# Fitting a minibinder to a CdiI immunity protein

How can a small helical protein grip a surface where aromatic rings, a cysteine and exposed backbone lie beside charges of both signs? That is the problem posed by this target, a CdiI immunity protein domain-containing protein from Enterobacterales.

Target sequence: MKIENVRYLLGCYFHQDWDCEASTDEGIMRLFVEKEQPEKVMLLKKEFEEILNSGEELTEDFLYENNGYYSPSADGLTVLQWFKKLNEAL

Starting binder: SSYRERLAEKGYLSEALEDLLDFLEDNGFEDHQIERAVNHVLFSDIDEDNKDRAYERVIEVFEDDYEYYKDIDDLVLDVIEEYVELEAQ

Backbone model:
Amino acid sequence: MKIENVRYLLGCYFHQDWDCEASTDEGIMRLFVEKEQPEKVMLLKKEFEEILNSGEELTEDFLYENNGYYSPSADGLTVLQWFKKLNEAL
Amino acid sequence: SSYRERLAEKGYLSEALEDLLDFLEDNGFEDHQIERAVNHVLFSDIDEDNKDRAYERVIEVFEDDYEYYKDIDDLVLDVIEEYVELEAQ
């Protein structure tokens, strides 16, 4: 299962100081769509869909291991619920 | 910990990357701008063996052409595309 575009999103857009870039995770996704080529947006959507369809349980350690500093649990979300939310914002 | 310290801990720091970090700091970019710009290269599809040259290329393009870019991120994304295209040949 490919996760390279998810890793890219996490490291580049949800880096340690991500909240200097936008006030919300939806704002971050709007920035991603604005800056990136449509092909990369399409590939990211496919990766999210594959992860969500796989049923693989992910924890916030997965985010930190892939250089993401957003905490879905602070919003009452699991990682998969958060990925679904992000995918819907694309 | 600082961004530079985190890079060092993960083994990403190289002489070329340190030069780029120093360059961006000297040009007045804020920490979050530097982190975002450098992370684009770091987590790009560029082969690891070419990332040091890409860091050097960012400096070159900045010095020659930065006035034609909206921001540092657009400049960096162009450099990434250049290397990904070259590697695909």

All structures and outcomes here are computed rather than measured, and real binding may differ. Each variant is made from, and compared with, the best design so far, called the reference. Substitutions are always in the binder.

## 1. E35D

E35, on helix 3, touches the target's H15, hydrogen-bonds to its Q16 backbone and sits near its acidic D17. Would E35D tighten or loosen the grip?

Prediction: Loosen it greatly. No reliable pose emerges. Aspartate keeps the charge but is one methylene shorter, so reach may matter.

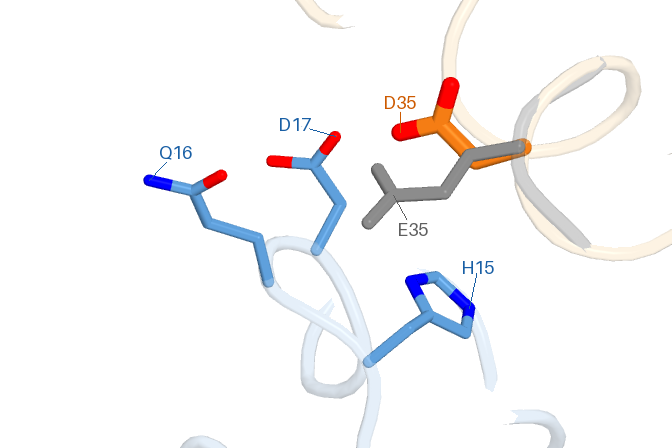
E35D beside target H15, Q16 and D17, with the old side chain gray, the new one orange and target residues blue. The close-ups each come from a single predicted structure, whose polar contacts are dashed; only those that persist from model to model count as bonds in the text.

## 2. K10D

K10, on helix 1, hydrogen-bonds to target N67. Is the K10D variant the better binder?

Prediction: Yes, and it becomes the reference. D10 has no lasting target contact, but hydrogen bonds appear from binder R6 to target Y69 and from binder H40 to target E36. The benefit may be indirect.

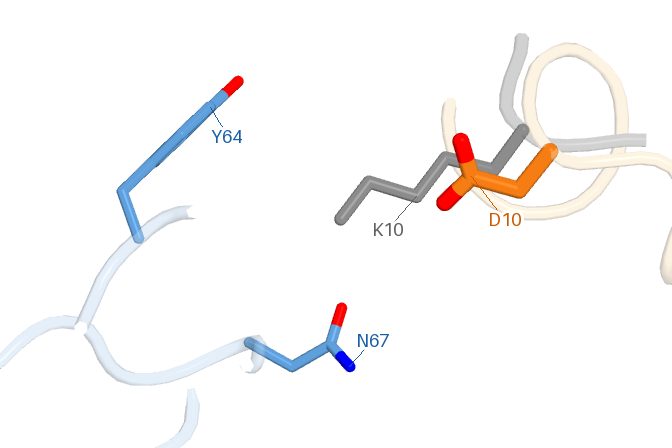
K10D with target Y64 and N67.

## 3. E35N

E35N puts a neutral amide in place of the glutamate that meets target H15 and Q16. Is that positive, negative or null for affinity?

Prediction: Strongly negative, most likely. N35 still touches target H15, but both it and binder R6 lack the former hydrogen bonds to target Q16. Removing a charge near target D17 apparently cannot make up for a shorter side chain.

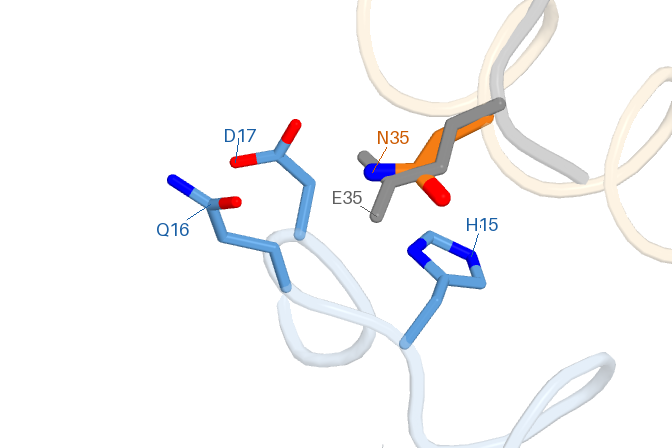
E35N with target H15, Q16 and D17.

## 4. V84I

V84, on helix 5, makes no persistent target contact. Does the V84I variant retain less affinity than the reference?

Prediction: No, about the same, and the reference stands. I84 also stays clear of the target. Binder R6 loses its bond to target Y69, seemingly at little cost.

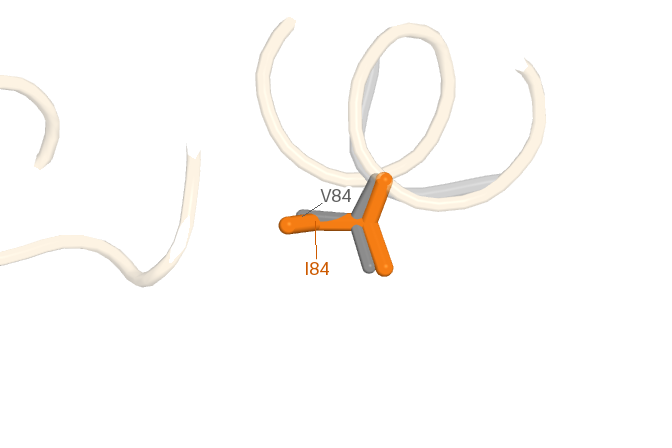
V84I, with no target residue near enough to draw.

## 5. D45G and D71E

In the binder's loops, D45 lies near the like charge of target E4, while D71 forms a salt bridge with target K35. Would D45G plus D71E tighten or loosen the grip?

Prediction: Loosen it greatly. The complex has no dependable pose. Glycine may slacken a loop, or glutamate may misplace a charge, but their effects cannot be separated.

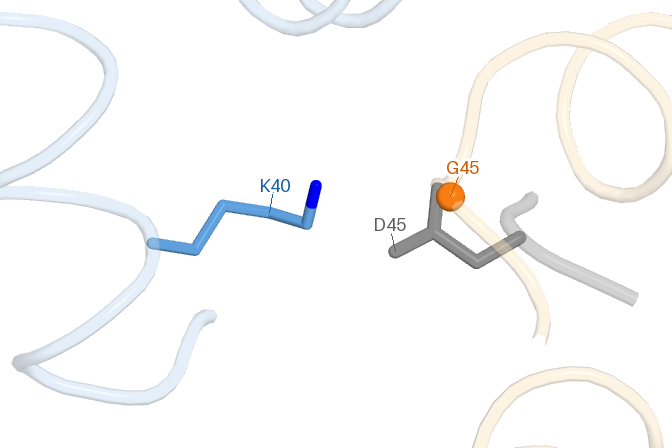
D45G with target K40.

## 6. H40Y

H40, on helix 3, rests against target Y8, C12 and Y13, and hydrogen-bonds to target Y13 and E36. Does H40Y make the better binder?

Prediction: Yes, and it is carried forward. Y40 keeps all of these except the E36 bond. Binder R36 now leans on target C12 and Y13, and binder D73 pairs with target K35. The larger ring plausibly fills this aromatic patch more fully.

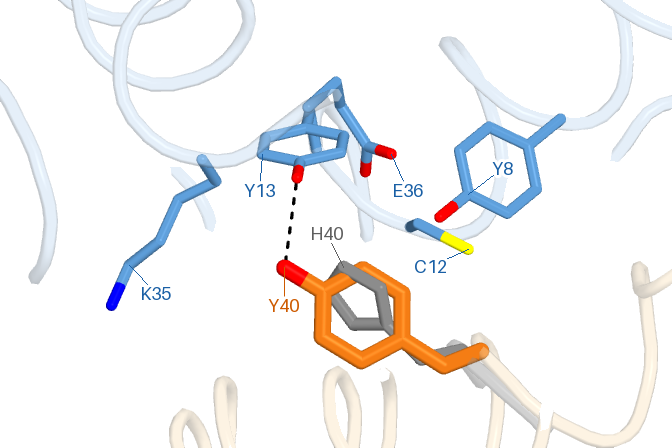
H40Y with target Y8, C12, Y13 and E36.

## 7. H32R

H32, on helix 3, lies against target C20 and E21 and hydrogen-bonds to the latter. How would you rate H32R for affinity: positive, negative or null?

Prediction: Strongly negative, most likely. R32 touches both residues but loses the hydrogen bond and gains no salt bridge. Binder D73 also releases target K35. Geometry seems to count for more here than opposite charge.

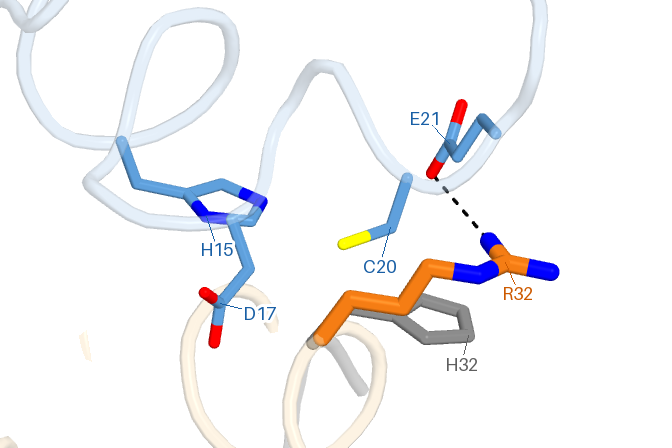
H32R with target H15, D17, C20 and E21.

## 8. V41I

V41 belongs to helix 3 but does not consistently meet the target. Does V41I leave the binder with less affinity?

Prediction: No, it retains about the same, so valine stays. I41 makes no steady contact either, which probably explains why an extra carbon matters little.

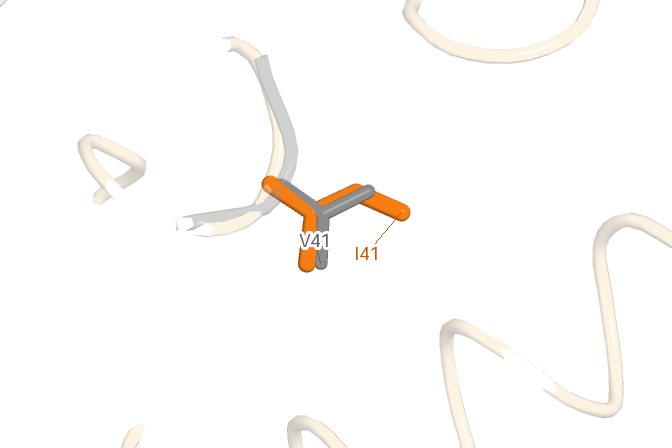
V41I, with no target residue within drawing distance.

## 9. N39H

N39, on helix 3, nestles against target G11 and C12 and hydrogen-bonds to the G11 backbone. Would N39H strengthen or weaken the hold?

Prediction: Weaken it. The pose shifts, H39 instead engages target Y8 and K40, and binder H32 loses its bond to target E21. A ring may be too bulky where a small amide approaches the backbone.

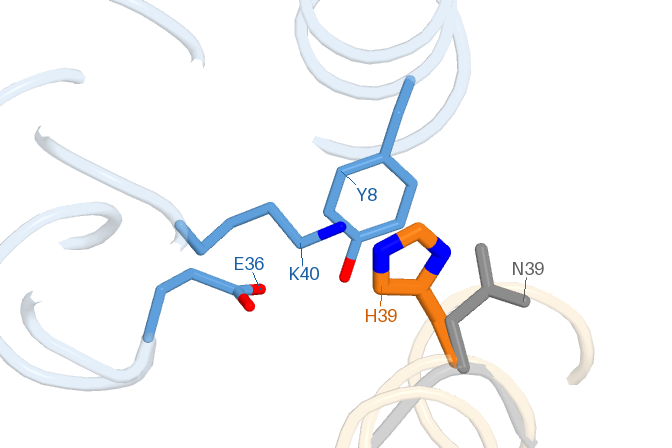
N39H with target Y8, E36 and K40, the old binder overlaid on the new pose.

## 10. Y40A and F43I

Y40 covers target Y8, C12 and Y13, while binder F43, a turn along, meets target Y8, G11, C12 and N67. Is a variant with Y40A and F43I the better binder?

Prediction: No, far worse. A40 only grazes target Y8 and C12. I43 touches Y8 and makes a backbone hydrogen bond to target R7. Lost aromatic packing is the likely cause, though each substitution's share is unknown.

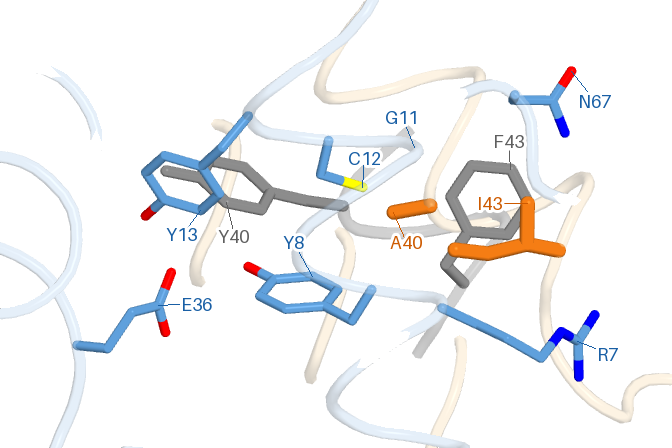
Y40A and F43I with target R7, Y8, G11, C12, Y13 and N67.

## 11. R6G and A8I

On helix 1, R6 hydrogen-bonds to target Y69, and A8 has no regular target partner. Are R6G and A8I together positive, negative or null for affinity?

Prediction: Positive, most likely, and both enter the reference. Neither new residue holds a target contact, so the contacts do not explain the gain, and neither substitution can claim it alone.

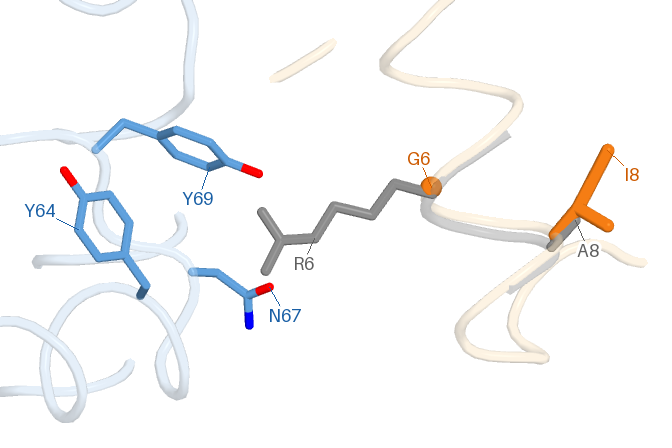
R6G and A8I with target Y64, N67 and Y69.

## 12. E35D and F43R

E35 now hydrogen-bonds to target H15 and touches both it and D17. Binder F43 covers target G11, C12 and N67. Does a variant with E35D and F43R retain less affinity?

Prediction: Yes, far less. D35 keeps only an unfavorable closeness to target D17, while R43 preserves phenylalanine's partners. The earlier E35D result implicates the shorter acid, though arginine may contribute.

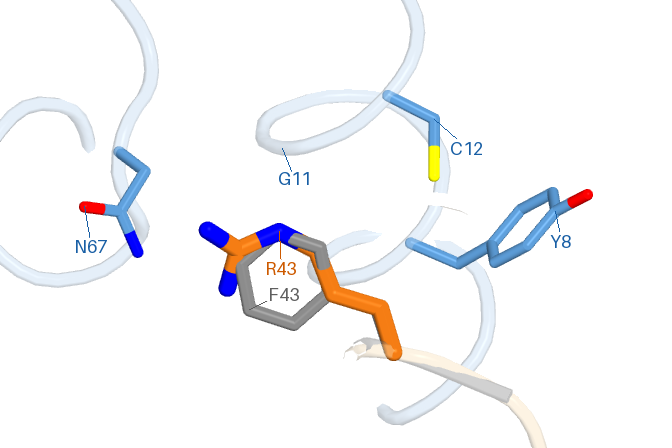
F43R with target Y8, G11, C12 and N67.

## 13. F43W

F43W enlarges the ring that lies over target G11, C12 and N67. Would it tighten or loosen the grip?

Prediction: Loosen it. W43 keeps those partners and adds target R7, but binder E35 loses its packing against target H15. The bigger ring may nudge helix 3 out of its best fit.

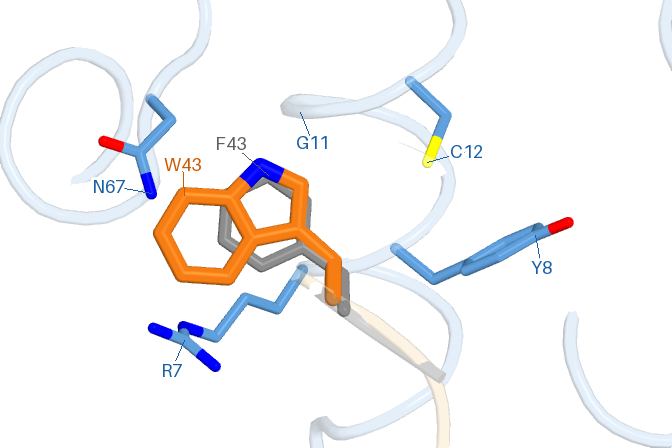
F43W with target R7, G11, C12 and N67.

## 14. E35S

E35S swaps the glutamate against target H15 and D17 for a small, uncharged alcohol. Is this variant the better binder?

Prediction: No, far worse. S35 scarcely reaches target H15, and the salt bridge from binder D73 to target K35 disappears. As with aspartate and asparagine, insufficient length is the likely trouble.

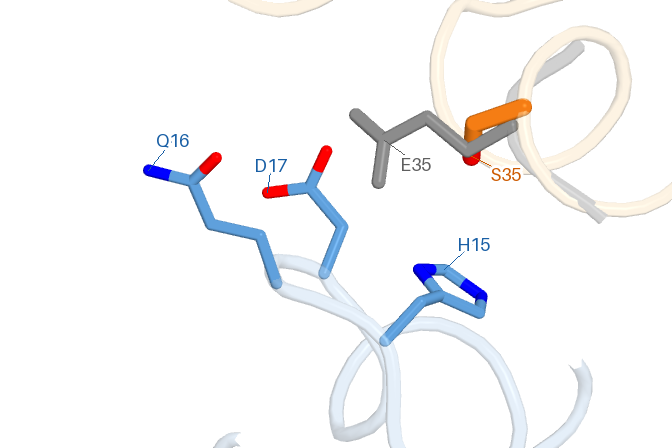
E35S with target H15, Q16 and D17.

## 15. G6R and Y40I

G6 has no stable target contact, whereas Y40 spans target Y8, C12 and Y13. Is G6R with Y40I positive, negative or null for affinity?

Prediction: Negative, most likely. R6 hydrogen-bonds to target N67 and Y69, but I40 reaches only target C12. The missing ring probably matters, although restoring arginine may carry its own cost.

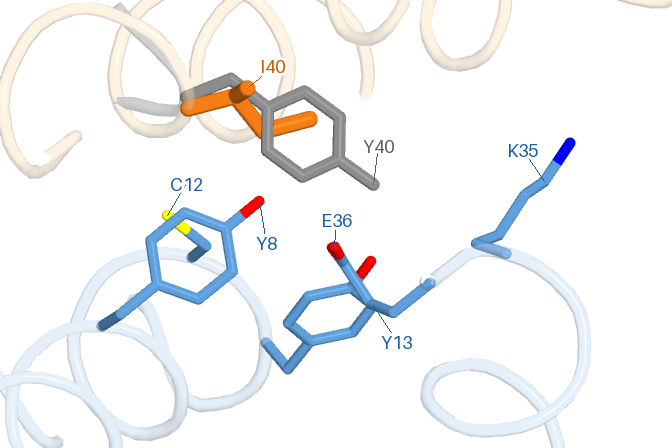
Y40I with target Y8, C12 and Y13.

## 16. H32Y and Y40S

H32 hydrogen-bonds to target E21 and Y40 to target Y13, each ring also supplying packing. Does a variant with H32Y and Y40S retain less affinity?

Prediction: Yes, far less. Y32 touches target C20 and E21 without the hydrogen bond, and S40 merely brushes target Y8 and C12. Either loss could be responsible, or both.

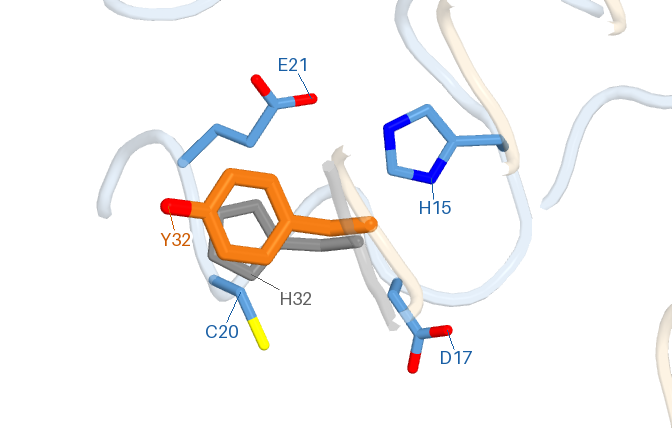
H32Y with target H15, D17, C20 and E21.

## 17. Y40K

Y40K puts a flexible, positive side chain where tyrosine meets target Y8, C12 and Y13. Would it tighten or loosen the grip?

Prediction: Loosen it greatly. The lysine keeps those partners and the Y13 hydrogen bond, and even forms a salt bridge with target E36. However, binder R36 and F43 lose touch with target C12, and R36 approaches the like charge of target K35. A slender chain apparently cannot support its neighbors as a ring does.

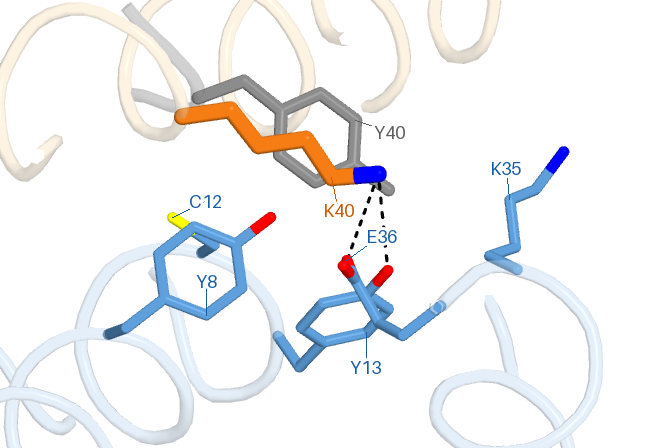
Y40K with target Y8, C12, Y13, K35 and E36.

## What the target asks of a binder

The best design is variant 11, which carries R6G, A8I, K10D and H40Y. It is predicted to bind far better than the start, with a confidently modelled interface.

Final binder: SSYREGLIEDGYLSEALEDLLDFLEDNGFEDHQIERAVNYVLFSDIDEDNKDRAYERVIEVFEDDYEYYKDIDDLVLDVIEEYVELEAQ

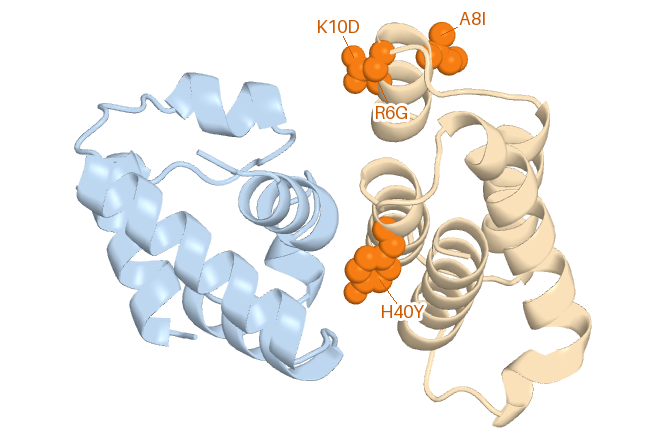
The final complex, with the target pale blue, the binder pale orange and side chains that differ from the start as orange spheres.

The predictions favor an interface built on binder helix 3. They favor histidine at 32, bonded to target E21, and glutamate at 35, long enough to engage target H15. A compact asparagine at 39 suits the target's G11 backbone. Around target C12 they favor two rings: tyrosine over histidine at 40, and phenylalanine over tryptophan at 43.

Modelled salt bridges join binder R36 to target E21, binder K70 to target E34, and binder D71 and D73 to target K35, though no variant tests these positions alone. Helix 1 can give up its hydrogen bonds at 6 and 10, and isoleucine at 41 or 84 changes little.

The predictions argue against shortening 35, enlarging 32, 39 or 43, or removing the ring at 40. On this surface, an added contact or charge seems a poor trade for a side chain that already fits.